Fitting an antibody to a polar face of desulfoferrodoxin

A protein surface covered in charged and polar side chains is already well served by water. Any binder has to displace that water and replace the hydrogen bonds it provides. That is the problem on this face of bacterial desulfoferrodoxin, where strands and their adjoining loops present acids, bases and histidines side by side.

The target sequence is: MADVKFWRCNHCGNLFYTIVDGGVTPQCCGEPMELLVADSVDAATEKHVPSIAWDGNHIEVNVGSVDHPMTPEHLIEWVALVADNGDVTIKHLTPEDAPHVRFCGKNLEHGTVYAYCNLHGLWKAEVSK

The binder is an antibody Fv, and its starting sequence is: VH: QVQLQESGPGLVKPSETLSLTCTVSGFLIEDDRWHWVRQAPGKGLEWLGVINHNAHTAYNTPFTSRLTISVDTSKNQFSLKLSSVTAADTAVYYCARLRNDTLDHWGQGTLVTVSS VL: EIVLTQSPDFQSVTPKEKVTITCRASQSVGDDLHWYQQKPDQSPKLLIKHATELESGIPSRFSGSGSGTDFTLTINSLEAEDAATYYCQQSDEYPFTFGQGTKLEIK

Predicted complex (target, then binder):
């Protein structure tokens, strides 16, 4: 299982993930970046934990089982599929979008879907064929 | 076996709301993804949107402000409402089932004319 | 949004000839490209799924090829009943999109 870390700068909002983790905490704006821990914020799980379903070889993701708000002030900004082999696919969302994305799952055995809320942080759910 | 049938008014006045229902028989709404597609007279096919049994939707971009797709699992039906219609919304409206990435079953279509 | 462009828009053909219709996608769709046949006053009918797979009940004179951005529908030895409009459609991402259509007529 690939161990992908997501880091955020709380000053400028830079957010990136590691391709190869060298074990050093990255810095941005003169400070250590925050490691985002999925499911660590006390907020509505039914609106944040990704709800996953298969359609043939495609993975349908809704955030969450009840639709998350999609406003400029409060939205799901992106959804990522991280396969066990380390492949990462990211779908970006805007306030004009529903919190619903579609991924190709043709060669996927197991992976993790992450969703990022601009107010309530990182959330995840596992996906298996 | 699987049949989809569109129903609703065939004539709608400009600025009003177009409302259609698709009745599904042979399968349960819970099993698949359900789509609306339209075709203006003499024109090509235009995808409108999709819904699943949990009422999760996606809409084609030009319609996000006017289109609502809804589902009623107890009646095995899903519905379309398109608000603020104009003559440009005159079309044959199809409902269709998505299974294994393909629209493999289609209703017979219903013509909706937008006219004063 | 993924734009699908078919060529030609219209073709008048003689029975028993080979017909080729192309579909080009504005970005790669892998093999998530499907072909539909629509006869006058009828609903679309699925012909080819995932670029190359013939749908059950469709005559073997129909075939599909391609992947990524360039796709072809071929009708070997056209029959009169094949007069119809043909559409490609991608299911790789929302919104789903259709090509503009190719109308085939019999000479």
């Amino acid at each position: 299982m690939a161990d992908v870390k997501f880091w955020r700068c709380n000053h400028c909002g830079n957010l990136f993930y590691t391709i190869v983790d060298g074990g050093v905490t990255p810095q941005c704006c003169g400070e250590p970046m925050e490691l985002l821990v999925a499911d660590s914020v006390d907020a509505a799980t039914e609106k944040h934990v990704p709800s996953i379903a298969w359609d043939g070889n495609h993975i349908e993701v809704n955030v969450g089982s009840v639709d998350h708000p999609m406003t400029p002030e409060h939205l799901i900004e992106w959804v990522a599929l991280v396969a066990d082999n380390g492949d990462v696919t990211i779908k970006h969302l805007t306030p004009e979008d529903a919190p619903h994305v579609r991924f190709c799952g043709k060669n996927l055995e197991h992976g993790t879907v992450y969703a990022y809320c601009n107010l309530h942080g990182l959330w995840k759910a596992e996906v298996s064929k | 076996q699987v049949q989809l049938q569109e129903s609703g008014p065939g004539l709608v006045k400009p600025s009003e709301t177009l409302s259609l229902t698709c009745t599904v028989s042979g399968f349960l709404i819970e099993d698949d993804r359900w789509h609306w597609v339209r075709q203006a007279p003499g024109k090509g096919l235009e995808w409108l949107g999709v819904i699943n049994h949990n009422a999760h939707t996606a809409y084609n971009t030009p319609f996000t402000s006017r289109l609502t797709i809804s589902v009623d699992t107890s009646k095995n039906q899903f519905s379309l409402k398109l608000s603020s219609v104009t003559a440009a919304d005159t079309a044959v409206y199809y409902c269709a089932r998505l299974r294994n990435d393909t629209l493999d079953h289609w209703g017979q279509g219903t013509l909706v004319t937008v006219s004063s | 949004e993924i734009v699908l462009t078919q060529s030609p828009d219209f073709q008048s053909v003689t029975p028993k000839e080979k017909v080729t219709i192309t579909c080009r996608a504005s970005q790669s769709v892998g093999d998530d490209l499907h072909w539909y046949q629509q006869k006058p006053d009828q609903s679309p009918k699925l012909l080819i799924k995932h670029a190359t797979e013939l749908e059950s009940g469709i005559p073997s004179r129909f075939s599909g090829s391609g992947s990524g951005t360039d796709f072809t529908l071929t009708i070997n030895s056209l029959e009169a009943e094949d007069a119809a409009t043909y559409y490609c459609q991608q299911s790789d991402e929302y919104p789903f999109t259709f090509g503009q259509g190719t109308k085939l007529e019999i000479k």

All structures and effects on binding described here are a computer model's estimates, and none has been measured. Binder residues are marked VH or VL and numbered sequentially along each chain, without an antibody numbering scheme. Each mutant is built on the best design so far, the incumbent, and compared with it.

The first mutant changes VL Asp32 to Leu. This CDR-L1 aspartate lies against the target's His58 and forms a hydrogen bond with it. By the prediction, the variant should bind less tightly than the incumbent. The model cannot place it reliably on the target, but a likely cost is the hydrogen bond, which leucine's side chain cannot make.

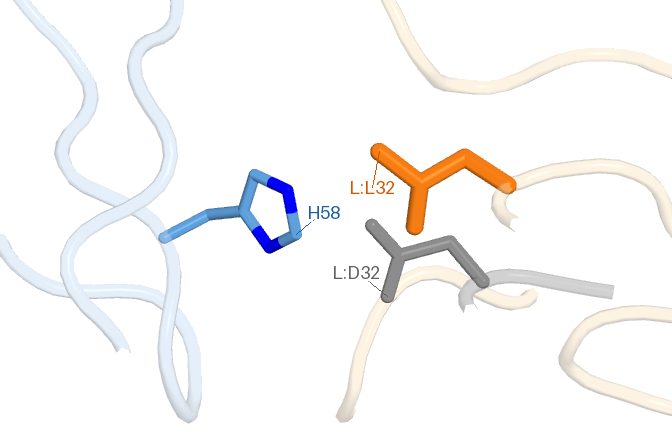
VL Asp32 to Leu beside target His58, with the old side chain in gray, the new one in orange and the target in blue. Throughout, dashed lines are the polar contacts of just the one model drawn; the description keeps to bonds found in a majority of the models.

Next comes VH His56 to Leu, in CDR-H2. The histidine rests on the target's Asn62 and hydrogen bonds both to that residue and to the backbone of Ser65. Engineered into the incumbent, the substitution is predicted to loosen binding. No dependable binding geometry emerges. Leucine offers similar bulk without polar atoms, so filling the space is probably not enough here.

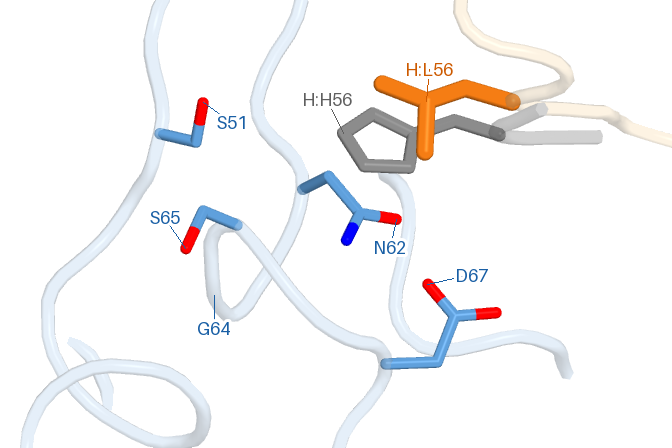
VH His56 to Leu, with target Ser51, Asn62, Gly64, Ser65 and Asp67.

A double mutant takes VL Asp32 to Tyr and VL Asp92 to Gly. The first aspartate bonds to target His58, while the second only grazes His58 and Arg102. With this pair included, the binder is expected to underperform the incumbent. Its contacts are uncertain. Tyrosine may be too large to reproduce the aspartate's bond, or glycine may make CDR-L3 too flexible, and the two effects cannot be separated.

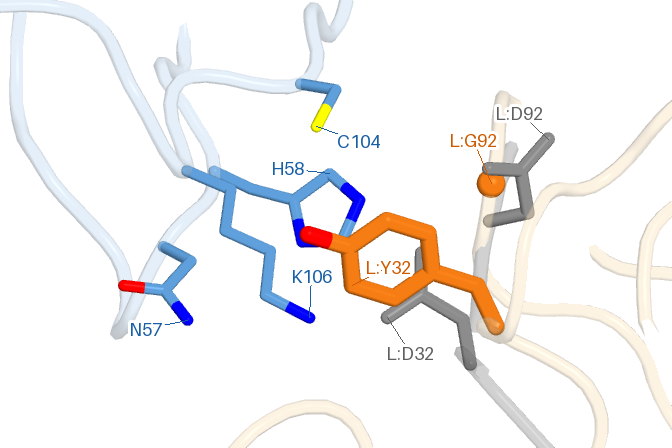
VL Asp32 to Tyr and VL Asp92 to Gly, with target Asn57, His58, Cys104 and Lys106.

In CDR-H3, VH Leu98 to Tyr replaces a side chain that just brushes the target's Asp55 and Arg102. This variant should hold the target less tightly than the incumbent, according to the model. It yields no trustworthy complex, so we can only suspect that the space is too tight for a rigid aromatic ring.

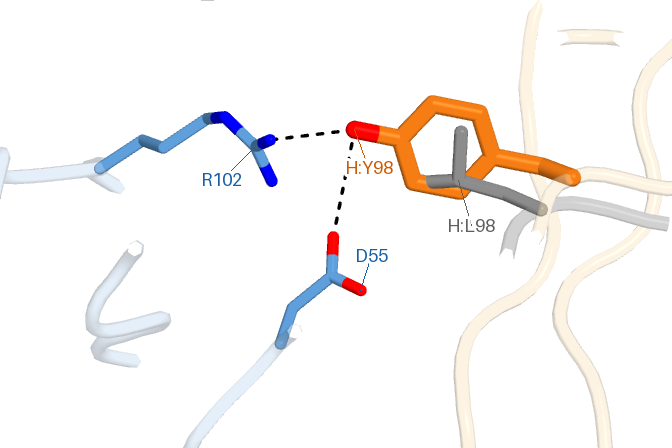
VH Leu98 to Tyr, with target Asp55 and Arg102.

VL Asp31 to Ser alters a CDR-L1 residue that forms a salt bridge with the target's Lys106. Introducing it into the incumbent weakens the predicted binding. Where the serine would sit is unclear, but a short, neutral hydroxyl is presumably a poor substitute for a carboxylate opposite lysine.

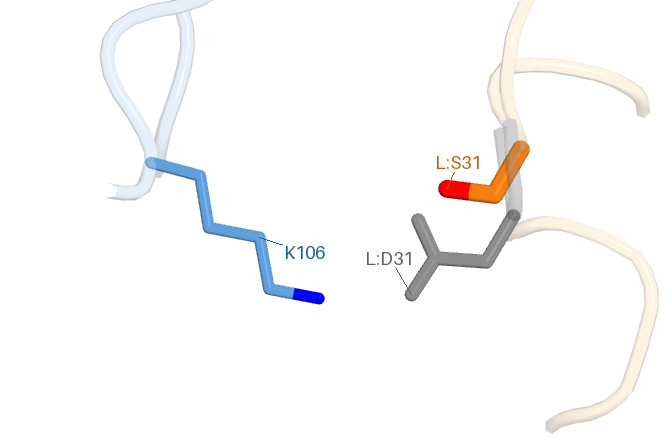
VL Asp31 to Ser, with target Lys106.

The next mutant is VL Tyr94 to Glu. This CDR-L3 tyrosine lies across the target's Glu60, His100 and Arg102 and hydrogen bonds to Glu60. As long as it carries the glutamate, the binder is expected to trail the incumbent. The model settles on no clear arrangement. Losing the ring probably removes a broad packing surface, and the new negative charge may also repel Glu60.

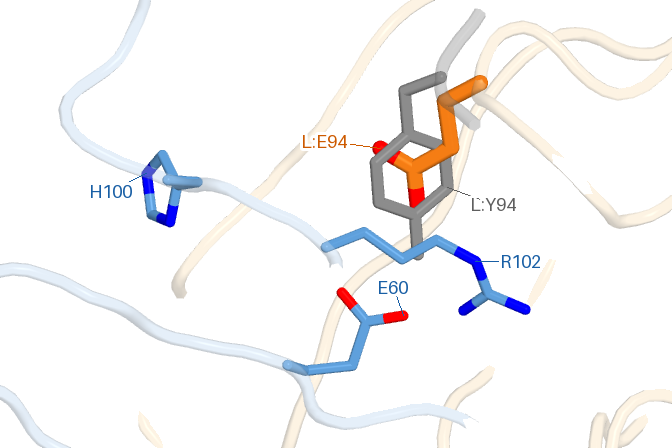
VL Tyr94 to Glu, with target Glu60, His100 and Arg102.

VH His56 to Tyr returns to the histidine that bonds with target Asn62 and the Ser65 backbone. The variant is predicted to bind less tightly than the incumbent, and its placement is unreliable. Since leucine also fell short, the position seems to depend on histidine's particular combination of a compact ring and well-placed nitrogens.

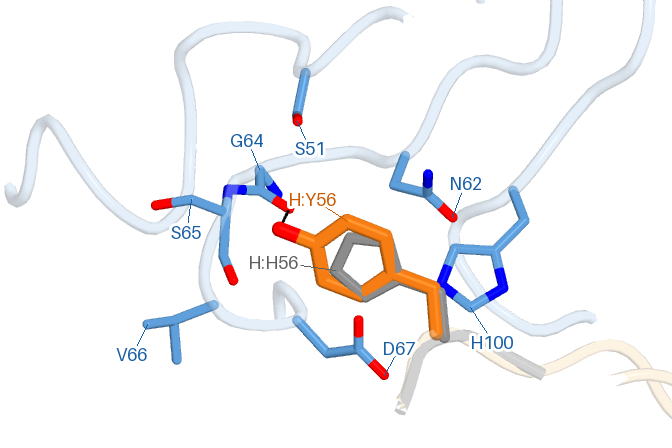
VH His56 to Tyr, with target residues including Asn62, Ser65 and His100.

Another mutant combines VH His56 to Tyr with VH Asp101 to Asn. The CDR-H3 aspartate makes a salt bridge to target Arg102 and a hydrogen bond to His58, although it also sits near the like charge of Asp55. Built into the incumbent, the pair loosens binding in the prediction. There is no firm structure to inspect, and because the tyrosine was unfavorable alone, the result says little about the asparagine.

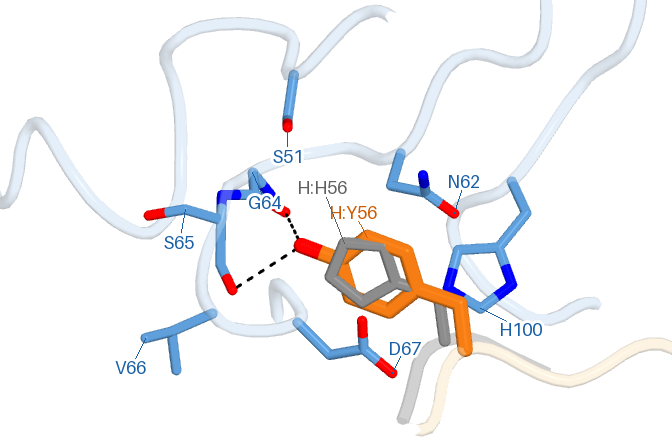
The VH His56 to Tyr substitution of the double mutant, with target residues including Ser51, Asn62 and Ser65.

Two CDR-H2 substitutions come together next, VH Asn54 to Lys and VH Thr57 to Ser. The asparagine has no consistent contact with the target, and the threonine only skims target Ala98 and His100. With both included, the binder is expected to outbind the incumbent, and this mutant takes its place.

The lysine now just reaches target Ser51, while the serine lightly touches Asn62, Ala98 and His100. Such faint contacts do not explain the gain, and neither substitution can be credited on its own.

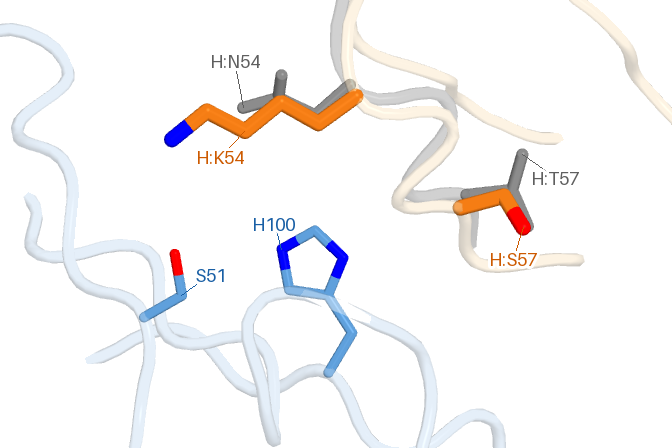
VH Asn54 to Lys and VH Thr57 to Ser, with target Ser51 and His100.

On that new background comes VH Asp101 to Arg. The aspartate still engages target His58 and Arg102, and its backbone hydrogen bonds to nearby Asp55. The variant should bind far less tightly than the incumbent, the model predicts. It has no convincing docked position. A positive charge might seem to suit Asp55, but this long side chain would also face Arg102, plausibly exchanging attraction for repulsion and crowding.

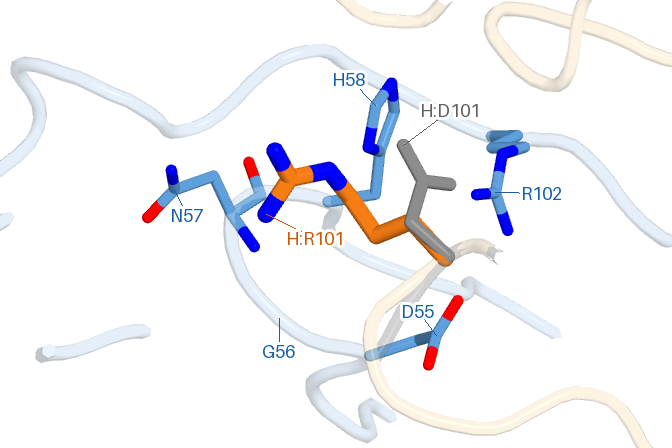
VH Asp101 to Arg laid onto the earlier design's pose, with target Asp55, Gly56, Asn57, His58 and Arg102.

The following mutant changes VH Arg33 to Gln and VH Asp101 to Gln. The CDR-H1 arginine leans on target Glu60, and the aspartate links Asp55, His58 and Arg102. Engineered into the incumbent, these substitutions are predicted to loosen binding greatly. The new contacts cannot be read with confidence. Losing the acid at VH 101 would fit the earlier results, though the change at VH 33 may contribute.

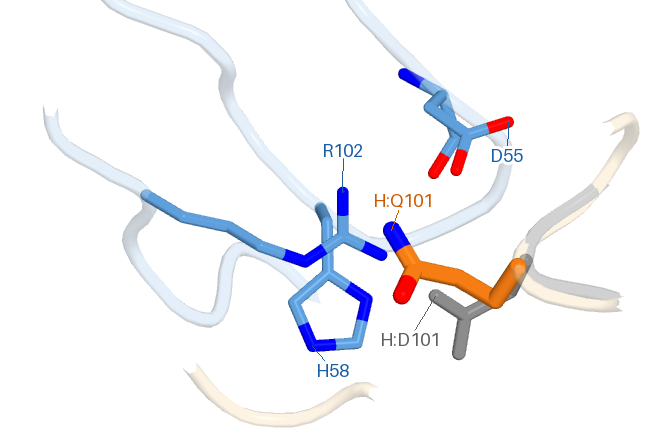
The VH Asp101 to Gln substitution laid onto the earlier design's pose, with target Asp55, His58 and Arg102.

VH Arg33 to Leu changes only the arginine that rests against target Glu60. With leucine in place, the binder is expected to outbind the incumbent by a wide margin, so the substitution is carried forward.

Leucine keeps the contact with Glu60 and also fits against target Asp55. Removing a positive charge beside acids looks unpromising, but the arginine was modelled as packing there without a salt bridge. It may have paid the cost of leaving water for little return, whereas a compact hydrocarbon can nestle against the carbon portions of the acidic side chains.

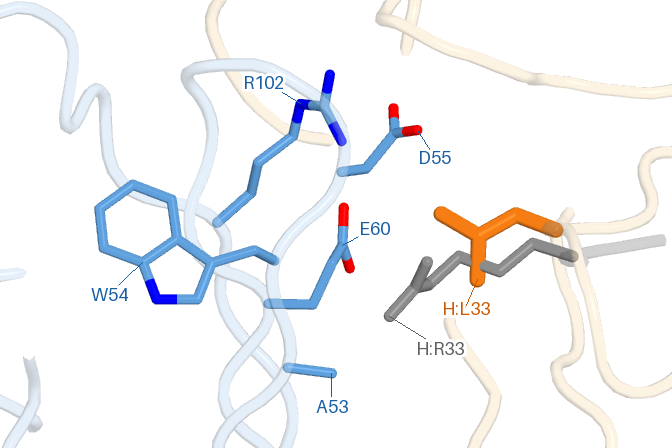
VH Arg33 to Leu, with target Ala53, Trp54, Asp55, Glu60 and Arg102.

Next, VL Asp32 to His is paired with VL Ser91 to Glu. The aspartate bonds to target His58, and the serine uses its backbone to bond to Arg102. This variant is predicted to bind much less tightly than the incumbent, with no well-defined complex. Every mutant that replaces VL Asp32 has lost ground, which suggests a preference for aspartate, but burying a glutamate could also be costly.

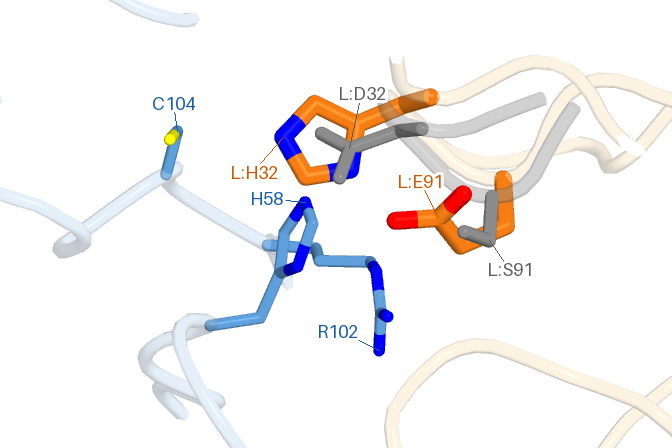
VL Asp32 to His and VL Ser91 to Glu, with target His58, Arg102 and Cys104.

VL Asp92 to Gln changes a residue in only glancing contact with target His58, Arg102 and Cys104. Added to the incumbent, it roughly preserves the computed binding and is not kept. Glutamine still brushes His58 and Arg102, so the charge at this peripheral position appears to matter little.

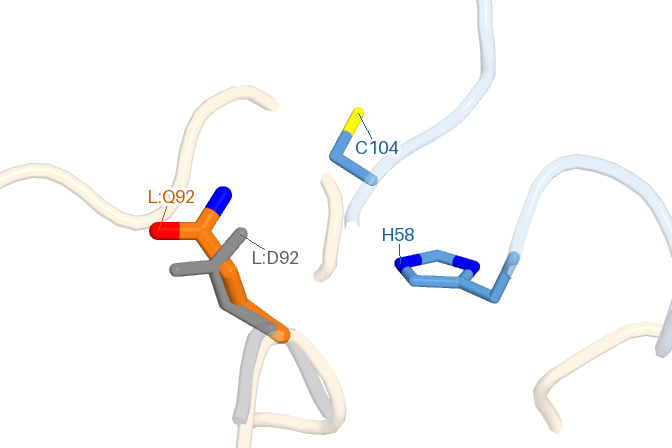
VL Asp92 to Gln, with target His58 and Cys104.

One position along is VL Ser91 to Tyr, where the serine's contact is its backbone hydrogen bond to target Arg102. As long as the tyrosine is included, the binder is predicted to outbind the incumbent, and it becomes the new one.

The backbone bond survives, and the ring now lies against target His58. Contacts also appear in the other chain: VH Leu98 presses on target Asp55, while VH Asp101 meets Gly56 and bonds to the backbone of Asn57. The ring may therefore both fill a gap and help seat CDR-H3.

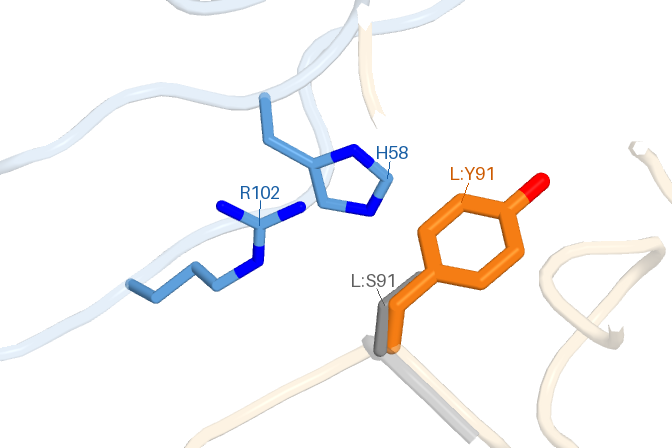
VL Ser91 to Tyr, with target His58 and Arg102.

VH Leu98 to Phe replaces the leucine now resting on target Asp55. In the model's estimate, the variant should bind less tightly than the incumbent. Phenylalanine touches both Asp55 and Arg102, so lost contact does not account for the decline. Together with the earlier tyrosine, it suggests that an aromatic ring here strains the surrounding fit.

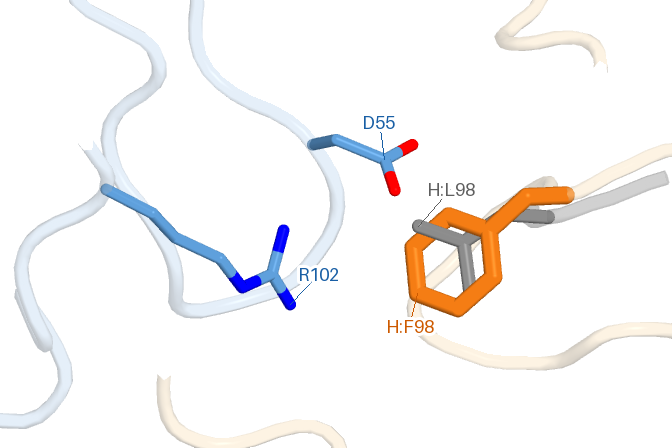
VH Leu98 to Phe, with target Asp55 and Arg102.

Another pairing is VH Asp101 to Glu with VL Tyr91 to Phe. The aspartate contacts the target from Asp55 through His58 and bridges to Arg102, while the tyrosine covers His58 and makes its backbone bond to Arg102. With both substitutions, the binder is expected to track the incumbent closely, and the incumbent stays.

Phenylalanine keeps the tyrosine's contacts, hinting that the hydroxyl is dispensable. Glutamate loses the Arg102 salt bridge, but it also escapes the close charge opposition with Asp55 and adds a bond to the His58 backbone. These effects may cancel, although neither substitution is tested alone.

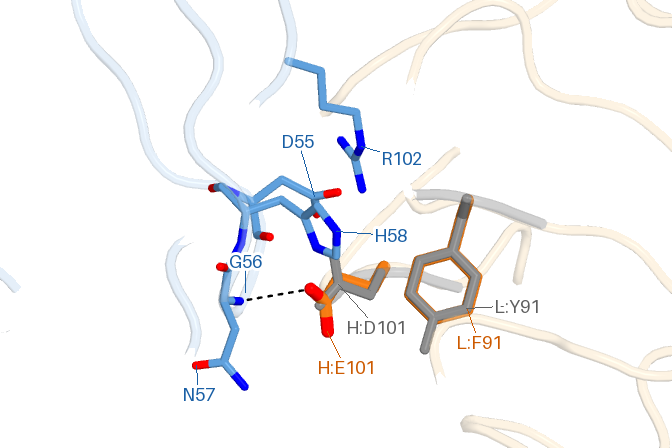
VH Asp101 to Glu and VL Tyr91 to Phe, with target Asp55, Gly56, Asn57, His58 and Arg102.

The best design of the series carries VH Arg33 to Leu, VH Asn54 to Lys, VH Thr57 to Ser and VL Ser91 to Tyr. Its interface is modelled with confidence, and its predicted binding is far better than that of the starting design.

Its sequence is: VH: QVQLQESGPGLVKPSETLSLTCTVSGFLIEDDLWHWVRQAPGKGLEWLGVINHKAHSAYNTPFTSRLTISVDTSKNQFSLKLSSVTAADTAVYYCARLRNDTLDHWGQGTLVTVSS VL: EIVLTQSPDFQSVTPKEKVTITCRASQSVGDDLHWYQQKPDQSPKLLIKHATELESGIPSRFSGSGSGTDFTLTINSLEAEDAATYYCQQYDEYPFTFGQGTKLEIK

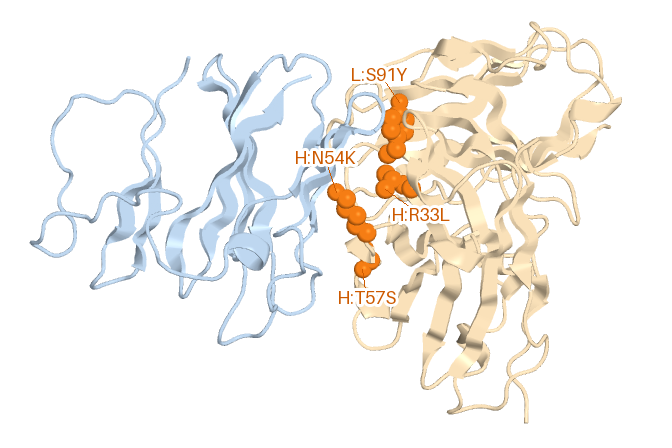
The whole final complex, with the target in pale blue, the binder in pale orange and the side chains that differ from the start as orange spheres.

The predictions favor a binder that combines specific polar bonds with close packing around the target's Asp55, His58, Glu60 and Arg102. The preferred polar partners are an acid at VH 101, aspartate at VL 32 for target His58, aspartate at VL 31 for target Lys106, and histidine at VH 56 beside target Asn62 and Ser65. For packing, they favor leucines at VH 33 and VH 98, an aromatic ring at VL 91 and tyrosine at VL 94. Lysine at VH 54 and serine at VH 57 are favored as a pair, for unclear reasons. VL Phe96 against target Arg102 and a salt bridge from VL Glu93 to target Lys91 also feature in the model, though neither was varied.

The changes to avoid, on these predictions, are a positive charge at VH 101, an acid in place of VL Tyr94, an aromatic ring at VH 98, and the loss of the polar side chains that already have partners. Even beside this target's acids, a well-fitted neutral side chain can be favored over a positive one that forms no salt bridge.